Client: A lysine on one strand of my target, an antibiotic biosynthesis monooxygenase from Flavobacteriia, sits between the heavy-chain and light-chain loops of an antibody Fv design. I want to understand what that lysine and its surroundings ask of a binder.

The target sequence is: MITRIVKLYFHPDKVQDFLDCFEDVKHKVNQFEGCRGMKLMRSETEVGLFFTYSQWDSESALENYRNSDTFKGLWSKIKPFFKEKSGAWTVADYYNGFNS

The starting Fv is: VH: EVKLEESGGGLVQPGGSMKLSCATSGFKFSKYDMDWVRQSPEKGLEWVAEIYSPERFYATYYAESVKGRFTISRDDSKRRVYLQMNTLRAEDTGIYYCTGSRQDIGGLKYWGQGTLVTVSA VL: DVVMTQTPLSLPVSLGNQASISCRSSQSLLAIDGNNQLHWYLQKPGQSPKLLIYKGSIRFSGVPDRFSGSGSGTDFTLKISRVEAEDLGVYFCSQSLQYPLTFGSGTKLEIK

Backbone model:
């Protein structure tokens, strides 16, 4: 199992356009084979700053998503909205204080 | 030792096509975003294209002057990056550098020696 | 597009003296994480550019401490405290905050 964190920072006037795109695909991503779940988080203070948190069965499962029409369609639509280059990290729990 | 070696440059007529290749070694290629940057006396250094690492979804970005004509790609199993250039114009003439960067640096960390592309009738 | 303006375009200097190169951006380069996405490169004669300073002020591995970067937002400076012959070449600033990535026109450092 692998965990992904993605930083997305959009121009303020493109935030609604992003949210509209996200609504169209959120269930397709969440139900994608090998996805254990995905959530979108937004900053409480910085307009345009979002993060996704997702968990995947394997690197192969994530690779299949990256090559999918679902990902490619989403990314091509949101690429123009970025105020800053996106960031992404694959991480694992070092310590988990949630429900353990 | 880190090495980036561009190849595939040369003389080409306007409207022609060319594919540049960059062979890399000595670093963990799959962790790097890869770019093409060109240099000419008239325009100086000009960013051309970028392709993200697998971790960053292989996303691609292009300079407006090359969008629709150039395609950046990578083969992580061979540790190579490519630039397919179609519909070449005189303004595309220059030395093309293969470069690599990481999220934590931001800047273009590694540079090859460059390959010359000349677009002339 | 973020426009990068370097001054001077040519900088003659005597060996051992200080050199100072300015880079100004048309927009702030301060990213949300608090880092300036401004970088300096040196291209020595006959060579490709090489990273010198990244994120405004951090020296890349192997860069002598006589090189220093400062500034934030839109105004940045590269200083060389004691110019040596090996420092000759063209210095470029660049930004990596927004696409397209953009470079300054360069400052040629040469001996008086």

Consultant: That is target Lys85, numbering sequentially along each chain, as we will for the antibody too. It starts with a salt bridge to heavy-chain Glu50 and rests against heavy-chain Tyr52 and light-chain Tyr99. Every structure and change in binding here is computed, with nothing measured. Each mutant is compared with the parent, meaning the best design so far.

Client: Take heavy-chain Y58F with light-chain I32M. Tyr58, in CDR-H2, grazes target Glu63 and Arg66. Ile32, in CDR-L1, lies against target Tyr9, Glu46 and Glu84, and its backbone hydrogen-bonds to Glu84. Is the pair likely to strengthen binding?

Consultant: No, it is predicted to weaken it, so the parent stays. The mutant has no reliably modelled pose. Losing the tyrosine's hydroxyl or trading a branched side chain for flexible methionine could be responsible, and the pair cannot tell us which.

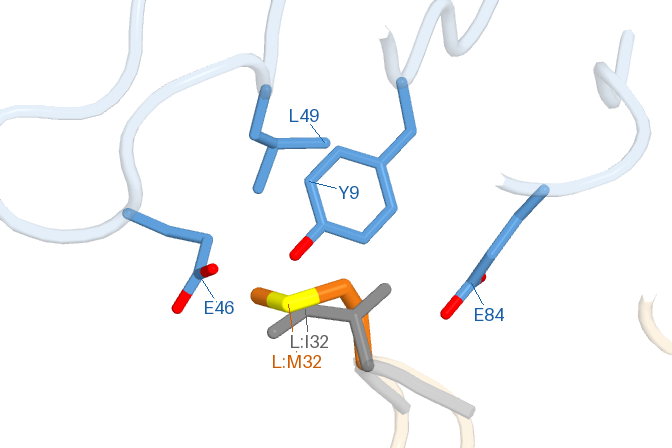
Light-chain I32M beside target Tyr9, Glu46, Leu49 and Glu84, with the old side chain gray, the new one orange and target residues blue. Here and below, any dashes link polar atoms that lie close in one sampled model; the description keeps to bonds found in a majority of the models.

Client: Light-chain Tyr99, in CDR-L3, leans on target Lys85. Would the Y99W mutant be preferred over the parent?

Consultant: No, neither is predicted to bind better, and tyrosine stays. Tryptophan reaches target Lys79 as well as Lys85, but the heavy chain loses hydrogen bonds to target Ser86 and Lys79 and its contact with Phe71. The gain and the losses may cancel.

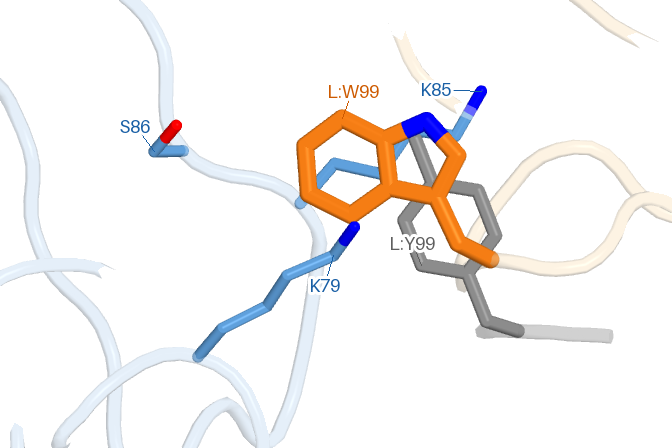
Light-chain Y99W with target Lys79, Lys85 and Ser86.

Client: In the same loop, light-chain Leu97 sits against target Glu84 and makes a backbone-to-backbone hydrogen bond with Lys85. Does L97V retain less affinity than the parent?

Consultant: Yes, it is predicted to retain less, and its placement is uncertain. Valine is shorter and branches next to the backbone, so it might lose reach toward Glu84 or disturb that main-chain pairing.

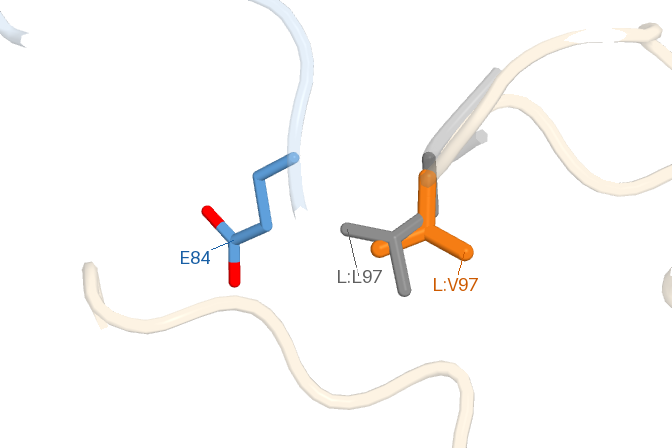
Light-chain L97V next to target Glu84.

Client: Consider heavy-chain E55Q with F57Y, both in CDR-H2. Glu55 hydrogen-bonds to the backbone of target Thr90 and, through its own backbone, to Arg4. Phe57 nestles among target Arg4, Val6, Arg66, Phe71 and Trp75. Does binding rise?

Consultant: No, predicted binding stays about flat, and neither mutation is kept. Gln55 holds the Arg4 bond but drops the one to Thr90, while Tyr57 packs only against Arg66 and Phe71. These contacts alone don't explain why the losses cost so little.

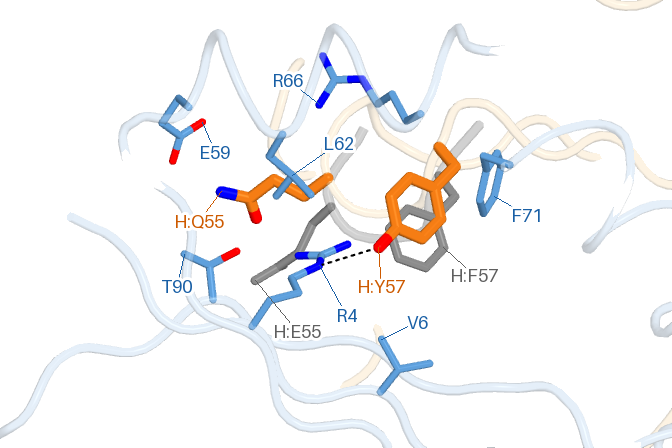
Heavy-chain E55Q and F57Y among target Arg4, Val6, Arg66, Phe71 and Thr90.

Client: What about heavy-chain E55W with light-chain L97H? The glutamate bonds to target Arg4 and Thr90, and the leucine meets Glu84 and Lys85. Is stronger binding likely?

Consultant: No, weaker binding is expected, with no dependable structure to inspect. Both mutations put rings where the backbones approach the target closely. Crowding is plausible, though I can't assign it to either one.

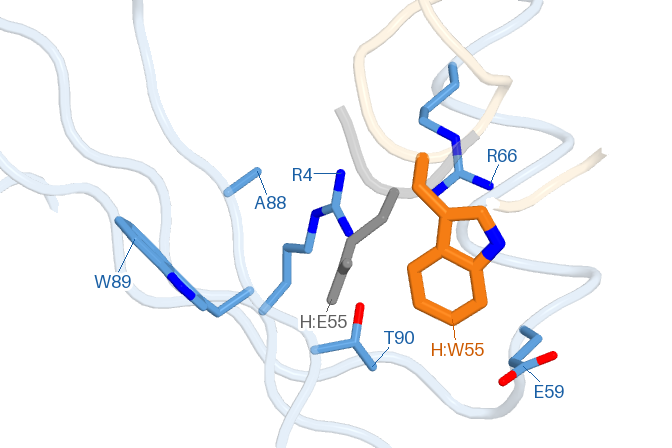
Heavy-chain E55W near target Arg4, Ala88, Trp89 and Thr90.

Client: Heavy-chain Gln103, in CDR-H3, hydrogen-bonds to the backbone of target Ala88, while light-chain Gln98 only brushes target Lys83. Would heavy-chain Q103M with light-chain Q98Y be preferred?

Consultant: No, the parent is predicted to bind better, and the mutant's contacts are unresolved. Methionine is about as long as glutamine but has no amide to offer the target's backbone. That may matter, as may the added bulk of tyrosine.

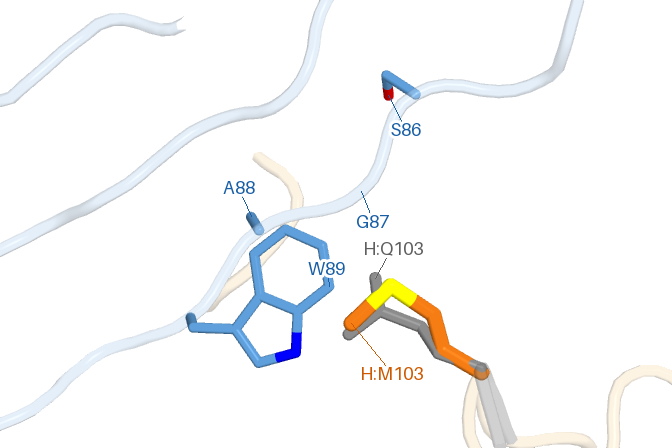
Heavy-chain Q103M alongside target Ser86, Gly87, Ala88 and Trp89.

Client: Back to light-chain Ile32, against target Tyr9, Glu46 and Glu84. Does I32T alone give up affinity?

Consultant: Yes, computed affinity drops, and no trustworthy pose emerges. Threonine keeps the branching but is smaller and more polar. I infer that this patch prefers a nonpolar partner despite its glutamates, whose carbon stems can pack against one.

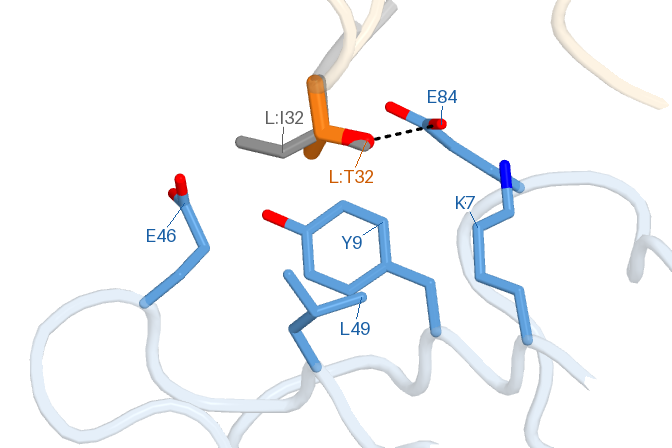
Light-chain I32T with target Lys7, Tyr9, Glu46, Leu49 and Glu84.

Client: Now pair heavy-chain F57W with light-chain L97S. The phenylalanine sits among the target's arginines and aromatic rings, and the leucine covers target Glu84. Tell me whether binding rises.

Consultant: No, it falls in the prediction, which cannot place this mutant with confidence. Tryptophan could be too large for its space, or serine too small to replace leucine's packing. Every mutant that replaces light-chain Leu97 has fared worse, though only L97V isolates that position.

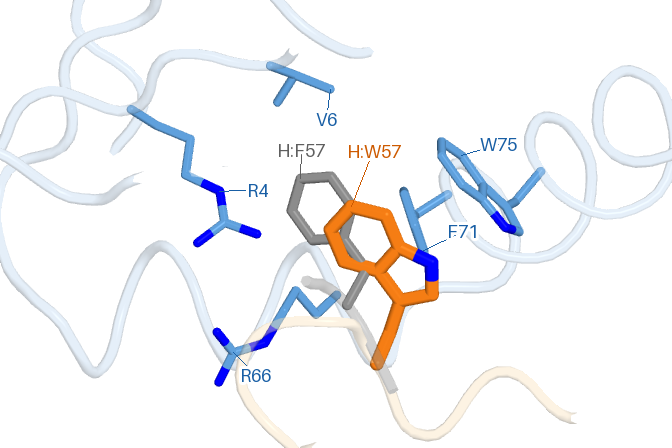
Heavy-chain F57W amid target Arg4, Val6, Arg66, Phe71 and Trp75.

Client: Is heavy-chain Q103G with light-chain Q98Y likely to strengthen binding? Those are the glutamines that bond to target Ala88 and skim Lys83, respectively.

Consultant: No, it is expected to weaken it, again without a clear pose. Glycine removes the amide and loosens the loop, which could hurt. But both Gln103 mutants also carry Q98Y, so the tyrosine could equally explain both results.

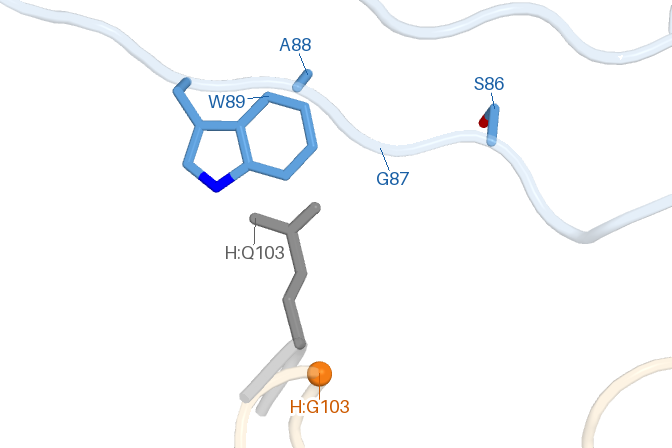
Heavy-chain Q103G beside target Ser86, Gly87, Ala88 and Trp89.

Client: Would heavy-chain F57Y be preferred on its own, given Phe57's contacts with target Arg4, Val6, Arg66, Phe71 and Trp75?

Consultant: No, modelled binding is about equal, so the parent stands. Tyrosine keeps Arg66, Phe71 and Trp75 and adds a hydrogen bond to target Ser86, but leaves Arg4 and Val6. That looks like an even trade. It also suggests that heavy-chain E55Q made little difference in the earlier pair.

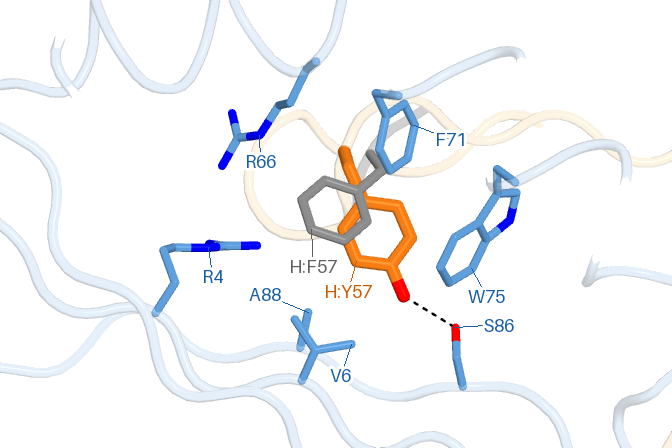
Heavy-chain F57Y with target Arg4, Val6, Arg66, Phe71, Trp75 and Ser86.

Client: Light-chain Ala31, in CDR-L1, has only glancing contact with target Glu84. Does A31L retain less affinity?

Consultant: Yes, less by prediction. With no reliable pose, the cause is unclear. Leucine may crowd the neighboring light-chain Ile32 or the target itself, since light contact need not mean spare room.

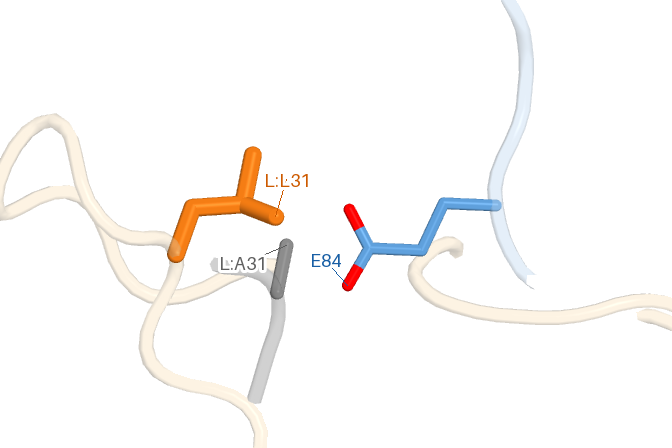
Light-chain A31L near target Glu84.

Client: Heavy-chain F57D puts a short acid in place of the ring that lies among target Arg4, Val6, Arg66, Phe71 and Trp75. Does binding rise?

Consultant: Yes, predicted binding rises, and this mutant becomes the parent. Asp57 forms salt bridges with Arg4 and Arg66 and still packs against Arg66 and Phe71, while heavy-chain Tyr58 settles against target Glu63. Pairing with the arginines apparently outweighs the lost contact with Val6 and Trp75. Phenylalanine, tyrosine and tryptophan offer no such charge.

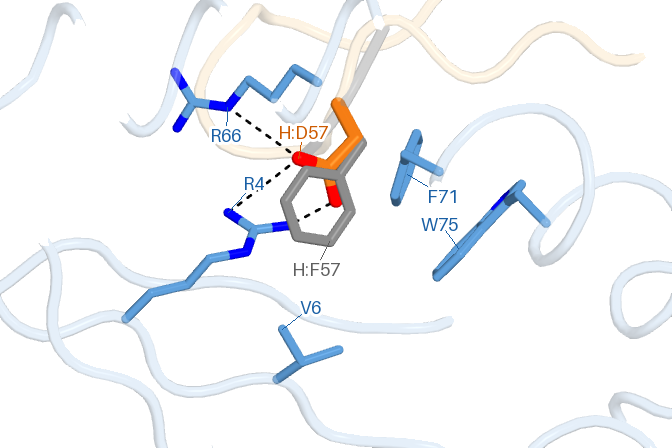
Heavy-chain F57D among target Arg4, Val6, Arg66, Phe71 and Trp75.

Client: On that parent, light-chain Ile32 still meets target Tyr9, Glu46 and Glu84. Is I32V likely to strengthen binding?

Consultant: No, it is predicted to be neutral and is not adopted here. Valine preserves those contacts and the backbone hydrogen bond, and also touches target Leu49. It has nearly the shape of threonine, so polarity seems a likelier reason than size for the drop with I32T.

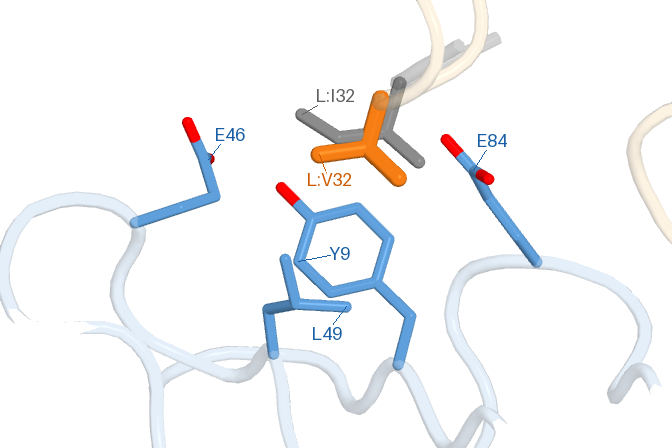
Light-chain I32V beside target Tyr9, Glu46, Leu49 and Glu84.

Client: Would light-chain Y99H be preferred, changing the ring that rests on target Lys85?

Consultant: Yes, it is predicted to bind better, and it joins heavy-chain F57D in the parent. Histidine lies against Lys85 just as tyrosine does, so the contacts don't explain the gain. A smaller ring may fit more easily, although the larger tryptophan carries no evident penalty.

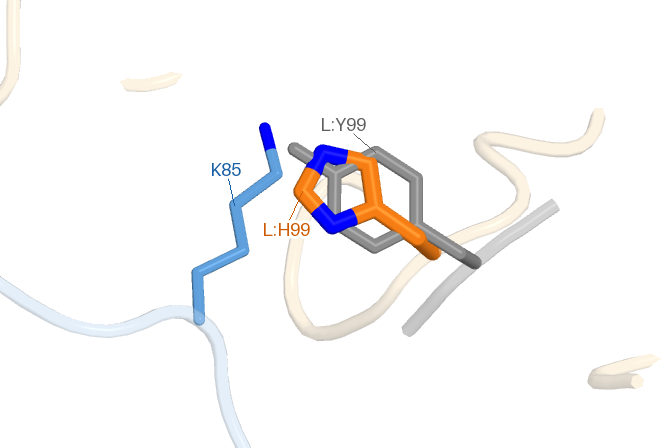
Light-chain Y99H next to target Lys85.

Client: In this parent, light-chain Gln98 hydrogen-bonds to the backbone of target Lys83. Does Q98P retain less affinity?

Consultant: Yes, far less in the prediction. Proline hardly reaches Lys83, and heavy-chain Tyr61 loses a hydrogen bond to target Trp75. Besides removing the amide, proline restricts the backbone right beside light-chain Leu97. It probably distorts CDR-L3 and shifts how the whole Fv sits.

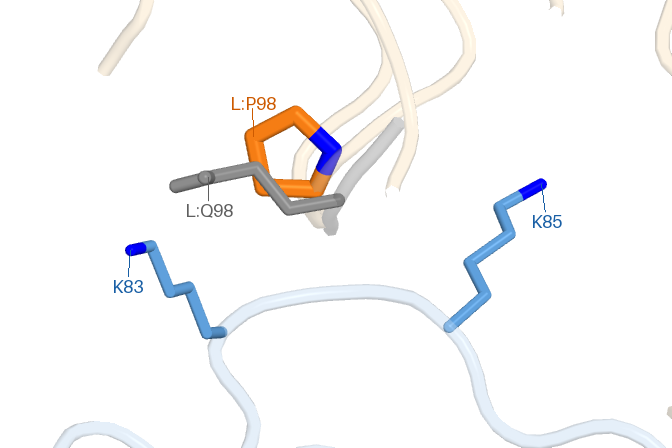
Light-chain Q98P with target Lys83 and Lys85.

Client: Consider light-chain I32V together with light-chain L101D. Ile32 lies on the target's Tyr9, Glu46 and Glu84, and Leu101, in CDR-L3, lies on Lys85. Does binding go up?

Consultant: Yes, computed binding goes up, and both mutations enter the parent. Val32 again adds target Leu49. Asp101 forms a salt bridge with Lys85, which also gains a hydrogen bond to the backbone of light-chain Ser96. Meanwhile heavy-chain Glu50 gives up its bridge to that lysine, and heavy-chain Tyr58 comes off target Arg66. Since I32V alone is neutral on an earlier parent, the aspartate is the likelier source, perhaps as a better-placed partner for Lys85. No mutant has L101D alone, so the pair shares the credit.

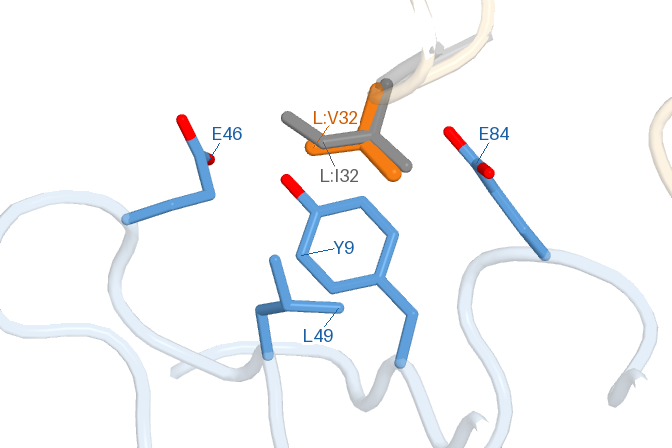
Light-chain I32V with target Tyr9, Glu46, Leu49 and Glu84.

Client: Heavy-chain Arg56, in CDR-H2, hydrogen-bonds to the backbone of target Ser86. Is R56T likely to strengthen binding?

Consultant: No, it is predicted to weaken it greatly. Threonine loses that bond and merely grazes target Arg4. Its neighbors suffer too: heavy-chain Glu55 lets go of target Trp89 and Thr90, and heavy-chain Asp57 stops packing against Arg66. The long arginine seems to anchor the whole loop.

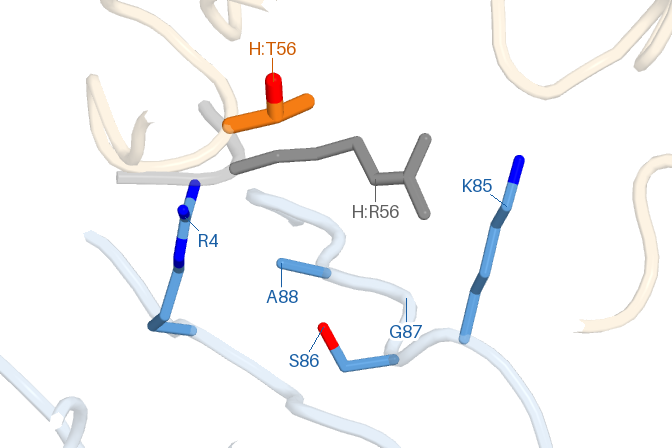
Heavy-chain R56T near target Arg4, Lys85, Ser86, Gly87 and Ala88.

Client: Heavy-chain Glu50 now has only marginal contact with target Lys85. Would E50Y be preferred over the parent?

Consultant: No, the parent is expected to bind better. Tyrosine's contact with Lys85 is just as faint, so direct contacts offer no explanation. The glutamate may still attract the lysine from a distance, or the ring may crowd the antibody's own loops.

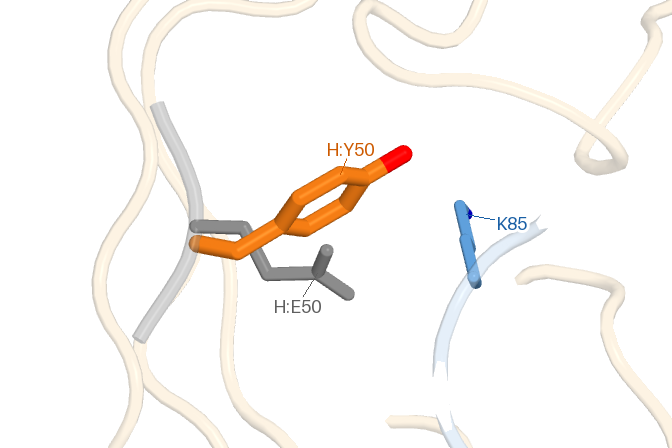
Heavy-chain E50Y beside target Lys85.

Client: Which design comes out best overall?

Consultant: The one with heavy-chain F57D and light-chain I32V, Y99H and L101D. It is predicted to bind far better than the start, and its interface is modelled with confidence.

Its sequence is: VH: EVKLEESGGGLVQPGGSMKLSCATSGFKFSKYDMDWVRQSPEKGLEWVAEIYSPERDYATYYAESVKGRFTISRDDSKRRVYLQMNTLRAEDTGIYYCTGSRQDIGGLKYWGQGTLVTVSA VL: DVVMTQTPLSLPVSLGNQASISCRSSQSLLAVDGNNQLHWYLQKPGQSPKLLIYKGSIRFSGVPDRFSGSGSGTDFTLKISRVEAEDLGVYFCSQSLQHPDTFGSGTKLEIK

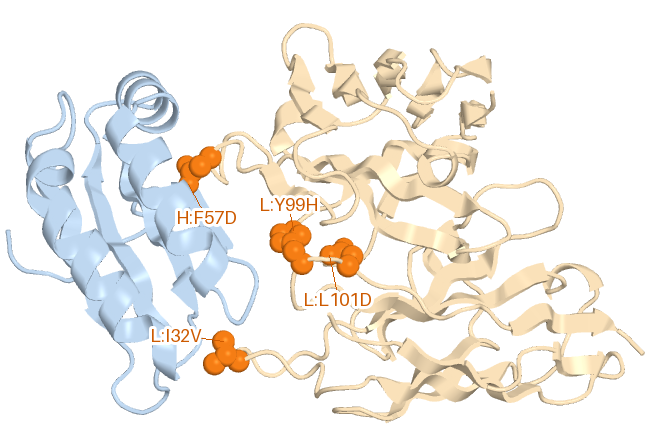
The whole final complex, with the target pale blue, the binder pale orange and side chains that differ from the start as orange spheres.

Client: So what does this target want from a binder?

Consultant: The predictions favor short acidic side chains facing its positive charges: heavy-chain Asp57 at target Arg4 and Arg66, and probably light-chain Asp101 at target Lys85. They favor histidine at light-chain position 99 against that same lysine. Around target Glu84 they favor nonpolar packing, with leucine at light-chain position 97 and valine or isoleucine at 32.

They also favor keeping hydrogen bonds to the target's backbone, especially from heavy-chain Arg56 to Ser86 and light-chain Gln98 to Lys83. The case for heavy-chain Gln103 at target Ala88 is less certain, because it never changes alone.

The largest predicted losses come from shortening heavy-chain Arg56 to threonine and putting proline at light-chain position 98. The predictions also argue against polar threonine at light-chain position 32, and against extra bulk at light-chain Ala31 or heavy-chain Glu50, however little those two appear to touch the target.